# Fitting a minibinder to an archaeal UPF0033 domain

The surface this binder covers is mostly helical, with a cysteine and a proline contributed by a loop, and it mixes nonpolar patches with acidic and basic side chains. It belongs to a UPF0033 domain-containing protein from Archaea, possibly just one domain of that protein.

Target sequence: MGEGVHRRLNLLGFLCPIPVHETRRVLEGVEEGEIIEVICDDPETLHDIPALCDRLNVELRGVEEQSGEYRFLIANVKLEM

Starting minibinder, 67 residues: SAFYEEVARIPVEEGRAVWERIARELLRRGDVEGFARFIRILRRENPGAPEVIMDLYDIFDAWARRQ

A model of the two together, with the target as the first chain:
Amino acid sequence: MGEGVHRRLNLLGFLCPIPVHETRRVLEGVEEGEIIEVICDDPETLHDIPALCDRLNVELRGVEEQSGEYRFLIANVKLEM
Amino acid sequence: SAFYEEVARIPVEEGRAVWERIARELLRRGDVEGFARFIRILRRENPGAPEVIMDLYDIFDAWARRQ
């Protein structure tokens, strides 16, 4: 369900380091409180996207895997901890 | 490459400068596939250093913006 998602980034077919690079660029362009959905099929993203969220101090709300595709739901909200 | 694997095992405190130099040289040559391969080797051989991998991705980002 795409309700509440302000940006959808389709990175199917892209390999490291492109998915993390593009996700970072998109996150730079969204406003605080906006939610992006990132869709990937590179297994490296299971390491890279959570680590990117930690570095940027933004909330990774969910990771869903289905049929070799990984869907990341990222909220551009600051984690103050 | 046995060389990259050996270099990747250097403790983070000493290895960071070497890894950054390797990453910059690969990117200077335009070798994005080599950069990605080095990241995978580093993650495998030094699993306790995820922040360093993010530092290398910052280097990639800066390089990509200048292309």
């Amino acid at each position: 369900m795409g309700e509440g998602v302000h940006r959808r980034l389709n990175l199917l077919g892209f390999l490291c380091p492109i998915p993390v690079h593009e996700t970072r660029r998109v996150l730079e362009g969204v406003e605080e409180g906006e939610i992006i959905e990132v869709i990937c099929d590179d297994p490296e993203t299971l390491h890279d996207i959570p680590a990117l969220c930690d570095r940027l101090n933004v909330e990774l709300r969910g990771v869903e895997e289905q049929s070799g595709e990984y869907r990341f739901l990222i909220a551009n909200v600051k984690l103050e901890m | 490459s046995a060389f990259y694997e050996e270099v990747a095992r250097i403790p983070v405190e000493e290895g960071r400068a070497v890894w950054e130099r390797i990453a910059r040289e690969l990117l200077r040559r335009g070798d994005v596939e080599g950069f990605a391969r080095f990241i995978r080797i580093l993650r495998r051989e030094n699993p306790g250093a995820p922040e360093v991998i993010m530092d290398l991705y910052d280097i990639f980002d800066a390089w990509a913006r200048r292309q």

All structures and outcomes here are computed predictions, and none has been verified by measurement. The binder meets the target with its helices 3 and 4. Each variant is made from the best design so far, called the parent, and compared with it.

## The acidic patch and the target's arginines

Is the R43L variant predicted to be a stronger binder?

Result: No, it is predicted to be far weaker. In the parent, R43 on binder helix 3 forms salt bridges with target E44 and D48 and lies against target H47. With leucine there, the binder has no reliable placement on the target. A shorter, uncharged side chain cannot pair with those acids, which probably explains the loss. The parent stays.

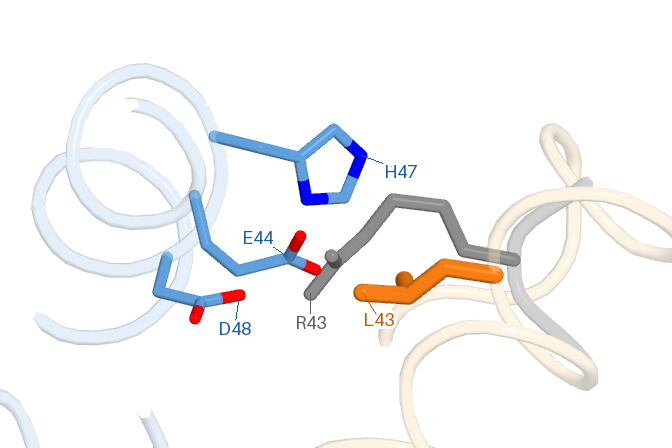
R43L beside target E44, H47 and D48, with the old side chain in gray, the new one in orange and target residues in blue. These views use one predicted model apiece and draw its polar contacts as dashes; the text counts only contacts that most of the models share.

Does E51D weaken the modelled interaction between binder and target?

Result: No, the predicted interaction is essentially unaffected. Binder E51, on helix 4, has a salt bridge and a backbone hydrogen bond with target R55. The shorter aspartate keeps only the hydrogen bond. The loss may matter little because binder D55 and D58 also pair with that arginine in the parent. This variant is not adopted.

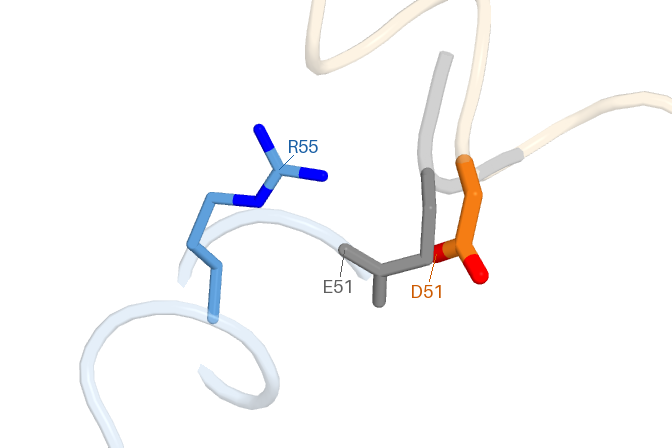
E51D next to target R55.

How is the computed thermodynamic favourability of binding affected by P50Q, E51D and D58E together?

Result: It goes up in the prediction. All three swaps lie on binder helix 4. P50 has no lasting contact, whereas Q50 rests against target H47 and A51 and hydrogen bonds to target D48. Binder D51 this time keeps both the salt bridge and the backbone hydrogen bond with target R55.

Binder E58, one carbon longer than the aspartate it replaces, pairs with target R24 as well as R55, and binder R43 gains packing against target E44. The added reach at positions 50 and 58 plausibly helps, though neither swap is tested alone. This variant becomes the parent, with all three swaps.

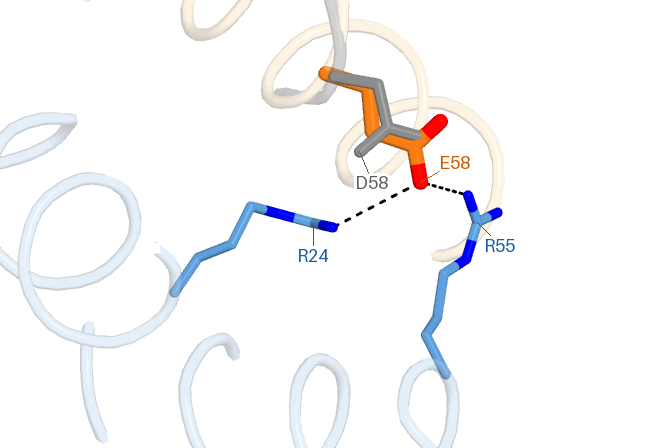
D58E with target R24 and R55.

## The target's loop and the scaffold behind the interface

Would V18L be a step backward in predicted binding?

Result: No, the prediction is more like standing still. Position 18 is on binder helix 2, and neither valine nor the slightly larger leucine holds a contact with the target. The parent keeps V18.

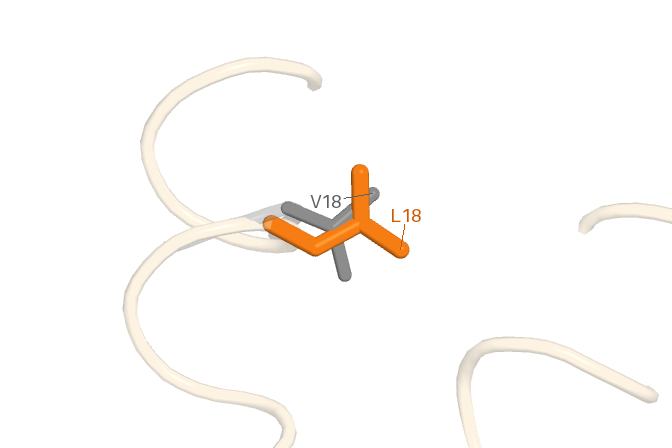
V18L, with no target residue near enough to draw.

Would the F35R variant be expected to bind better or worse than the parent?

Result: Far worse, as modelled. F35 on binder helix 3 sits against P17 in the target's loop, a favourable pairing of an aromatic face with a proline ring. Arginine finds no stable partner there, so the swap probably trades a useful nonpolar contact for an unpaired charge.

The effects spread. Binder A36 loses its packing against target C16, binder R43 its packing against target E44, and binder E58 its salt bridge to target R55. A new backbone hydrogen bond between binder Y57 and target H21 does not appear to compensate. F35 stays.

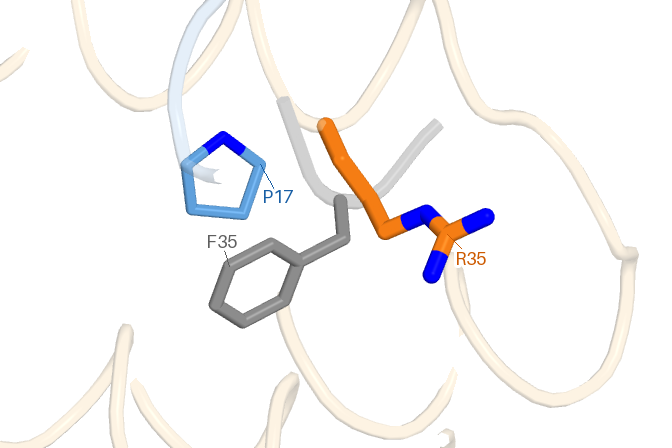
F35R beside target P17.

Claim: the A2R variant and the parent are predicted to bind about equally. True or false?

Result: True, their computed binding is about equal. Position 2, on binder helix 1, makes no regular contact with the target as either alanine or arginine. The swap is not carried forward.

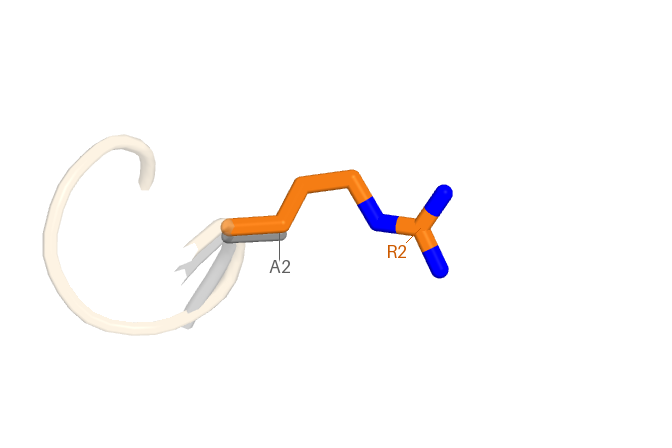
A2R, which has no target residue within drawing range.

## The central face and its flanks

Is the variant with M54Q, Y57F and E58Q predicted to be a stronger binder?

Result: No, it is expected to be much weaker. On the parent's helix 4, M54 nestles against target A51, L52 and R55. Binder Y57 covers target C16, P17, V20 and D48 and hydrogen bonds to D48, while binder E58 pairs with target R24 and R55.

The variant settles into no dependable binding position. It makes a nonpolar side chain polar, removes a hydroxyl and neutralizes a charge all at once, so no single swap can be blamed. None is kept.

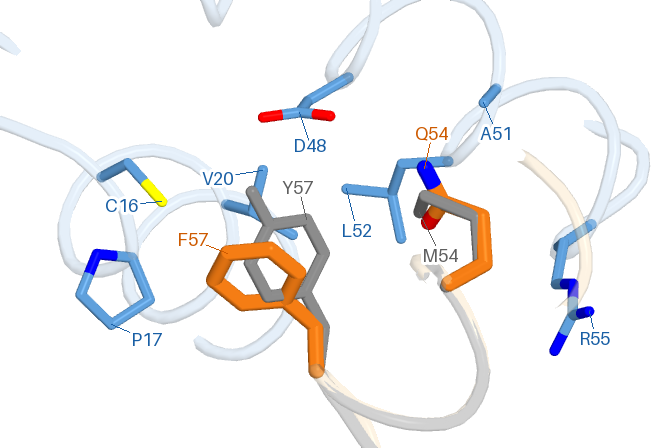
Y57F and M54Q laid onto the parent's pose, with target C16, P17, V20, D48, A51, L52 and R55.

Does R43H weaken the predicted interaction?

Result: Yes, the modelled interaction weakens. Binder R43 bridges to target E44 and D48, but histidine only grazes target H47. Being shorter and mostly neutral, it probably lacks both the reach and the charge for this acidic patch. R43 is retained.

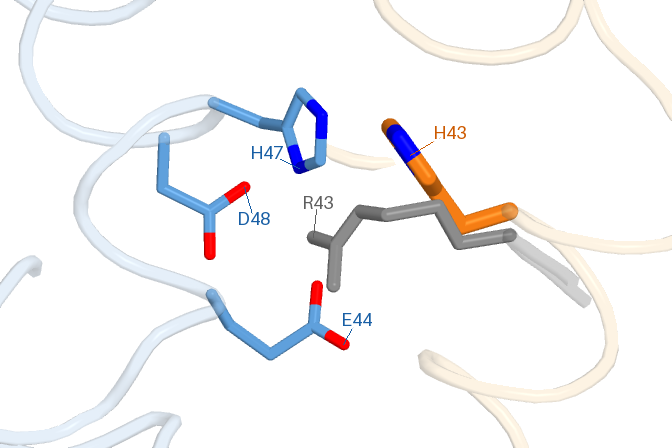
R43H with target E44, H47 and D48.

How does F60L affect the computed favourability of binding?

Result: Predicted favourability goes down. F60 on binder helix 4 spans target P17 and H21, while leucine reaches only P17. Binder E58 also loses its salt bridge to target R24. The broad aromatic ring seems better suited to covering proline and histidine together, and the parent keeps it.

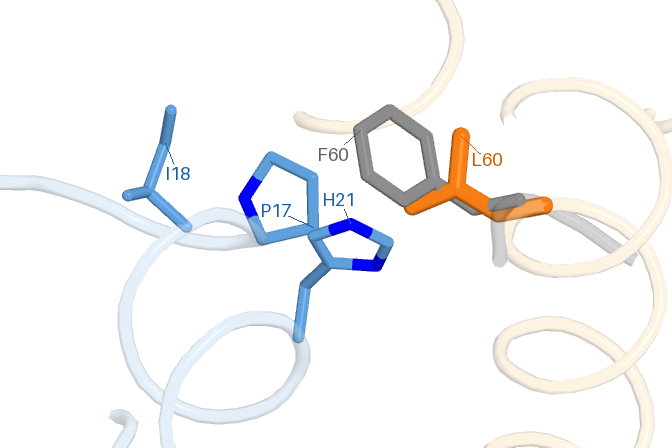
F60L near target P17, I18 and H21.

Would R43Y be a step backward for this binder in the model?

Result: Yes, predicted binding worsens sharply. The salt bridges from binder R43 to target E44 and D48 cannot form with tyrosine, and no trustworthy complex emerges. Size and a hydrogen-bonding hydroxyl are apparently no substitute for arginine's charged tip. The parent is unchanged.

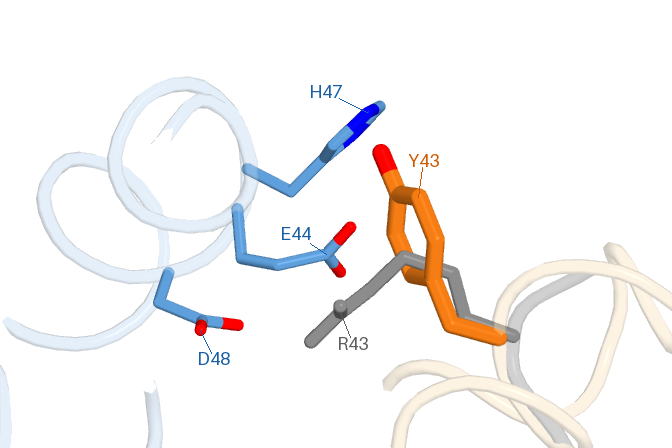
R43Y overlaid on the parent's pose, beside target E44, H47 and D48.

Would the Y57L variant be expected to bind better or worse than the parent?

Result: Better than the parent, by prediction. Leucine on binder helix 4 keeps tyrosine's contacts with target P17 and V20 but gives up target C16 and D48, including the hydrogen bond. Further along that helix, binder F60 now meets target I18 and binder A64 meets target H21. On helix 3, binder A36, R40 and R43 lose packing against target C16, E44 and H47, respectively.

With gains and losses mixed, the contacts do not fully explain the result. The smaller side chain may let helix 4 seat more comfortably. Y57L joins the parent.

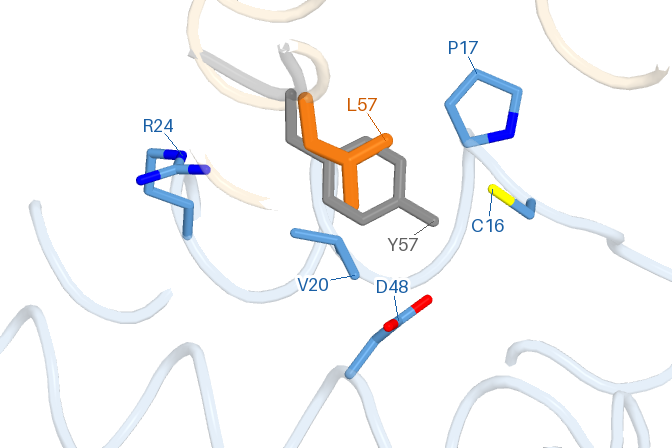
Y57L among target C16, P17, V20, R24 and D48.

## Helices 3 and 4 and their support

Claim: the V7I variant and the parent have about the same predicted affinity. True or false?

Result: True, about the same as modelled. Isoleucine adds a carbon on binder helix 1, at a position where neither side chain steadily engages the target. V7 remains.

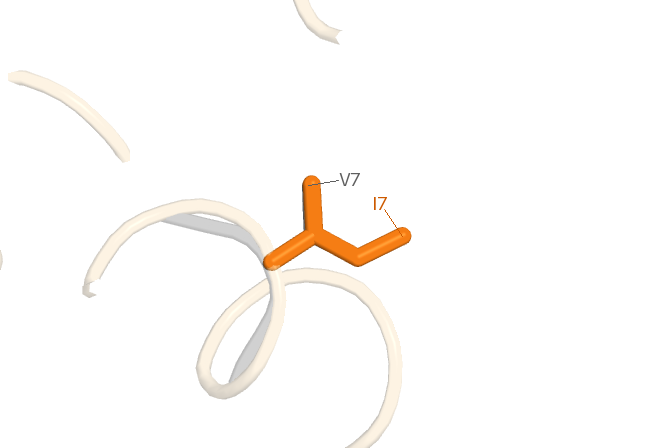
V7I, with no target residue close enough to show.

Is the variant with R43N, Q50N and D55E predicted to be a stronger binder?

Result: No, its predicted binding is far weaker. In the parent, binder R43 pairs with target E44 and D48, binder Q50 hydrogen bonds to target D48, and binder D55 pairs with target R55. The variant cannot be placed with any certainty. Losing the arginine is a likely cause, given the earlier swaps at 43, but shortening residue 50 and lengthening residue 55 may contribute. All three swaps are dropped.

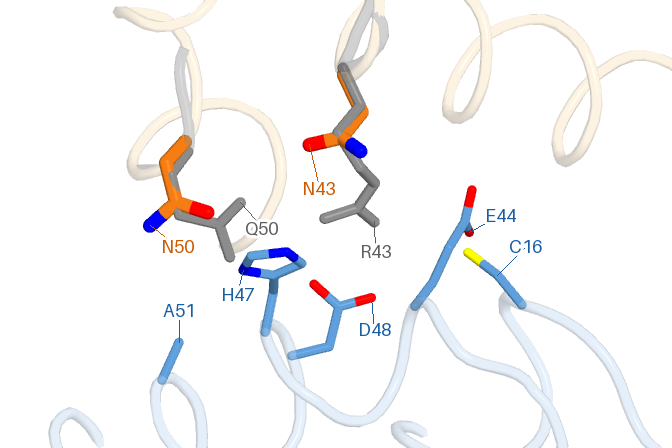
R43N and Q50N laid onto the parent's pose, with target C16, E44, H47, D48 and A51.

Does A36G weaken the modelled interaction?

Result: No, the predicted interaction tightens. Alanine and glycine alike, on binder helix 3, only brush target C16 and P17. The differences appear elsewhere, as binder R40 gains packing against target E44, binder R43 against target H47, and binder L57 against target D48. Glycine usually costs a helix some stability, but removing the methyl group here may let neighbouring side chains approach the target more closely. A36G is carried forward.

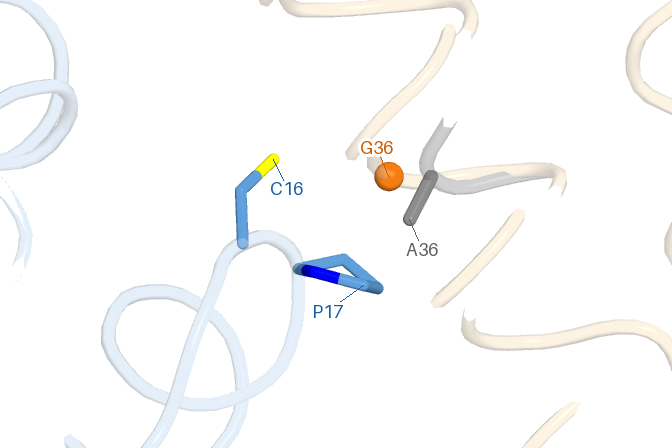
A36G facing target C16 and P17.

How is the computed favourability of binding affected by G36L, M54Y and L57K together?

Result: It falls steeply in the prediction. In the parent, binder G36 skims the target's loop, binder M54 fits against target D48, A51, L52 and R55, and binder L57 lies on target P17, V20 and D48. The variant has no convincing bound arrangement. Added bulk at 36 or 54 could crowd the interface, and lysine at 57 brings a charge to a largely nonpolar spot, but these effects cannot be separated. The parent stays.

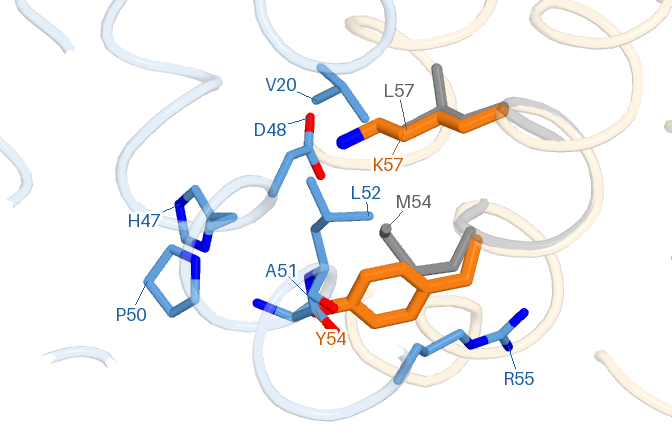
L57K and M54Y overlaid on the parent's pose, with target V20, H47, D48, P50, A51, L52 and R55.

Would L26Y, G36A and D51E together be a step backward in the model?

Result: Yes, predicted binding worsens. Position 26, on binder helix 2, has no lasting target contact before or after, and binder E51 holds target R55 just as D51 does. Binder A36, like glycine, only skims the loop, yet the packing that binder R40, R43 and L57 gain with A36G disappears. That reversal points to the restored methyl group, although the other swaps may play a part. None is adopted.

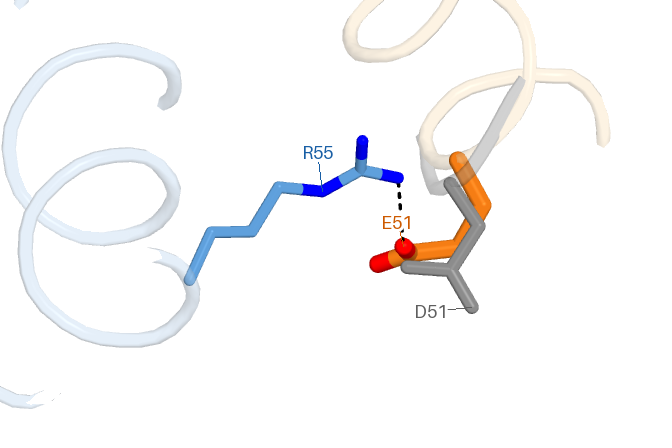
D51E next to target R55.

Would the R43Q variant be expected to bind better or worse than the parent?

Result: Far worse, according to the prediction. Binder R43 pairs with target E44 and D48 and leans on target H47, whereas the glutamine variant yields no reliable complex. Glutamine is fairly long and can donate hydrogen bonds, which suggests that polarity alone does not satisfy this patch. R43 stays.

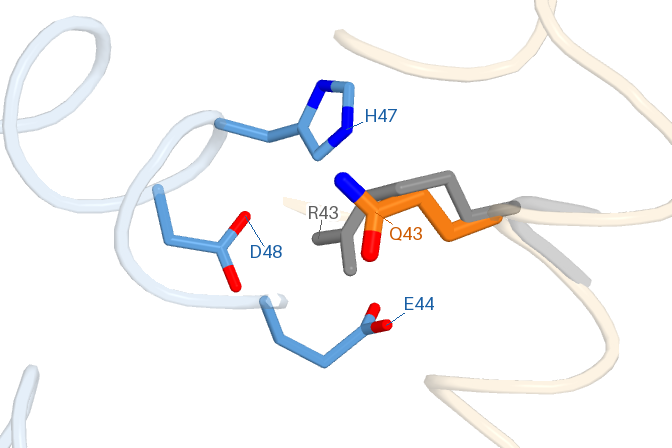
R43Q laid onto the parent's pose, near target E44, H47 and D48.

## The whole interface

The best design carries A36G, P50Q, E51D, Y57L and D58E. It is predicted to bind far better than the starting design, and its interface is modelled with confidence.

Final sequence: SAFYEEVARIPVEEGRAVWERIARELLRRGDVEGFGRFIRILRRENPGAQDVIMDLLEIFDAWARRQ

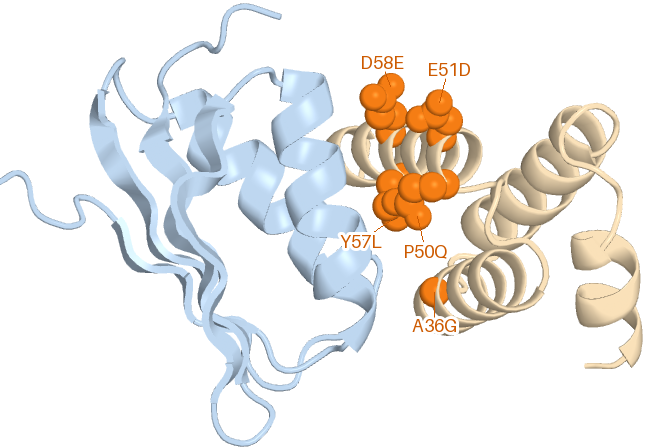
The final complex, with the target in pale blue, the binder in pale orange and side chains that differ from the start as orange spheres.

What does this target want from a binder?

The predictions most consistently favor arginine at binder position 43, facing target E44 and D48. Leucine, histidine, tyrosine and glutamine each lower predicted binding. They also favor phenylalanine at binder 35 and 60 around target P17, leucine over tyrosine at binder 57, and glycine over alanine at binder 36. Methionine at binder 54 covers target A51 and L52, though it is only ever replaced alongside other residues.

Around that core, the favored design sets acidic side chains at binder 51, 55 and 58 against target R55, and glutamine at binder 50 against target D48. Support for Q50 and E58 comes from combined swaps, and either acid serves at 51. Binder D61 and R65 pair with target R24 and E28, respectively, but are never varied.

The predictions argue against removing the arginine at 43, putting a charge at 35 or shrinking the ring at 60 to leucine. Less directly, they discourage added bulk at 36 and 54 and a charge at 57. Single swaps away from the interface, at binder 2, 7 and 18, leave predicted binding about where it is.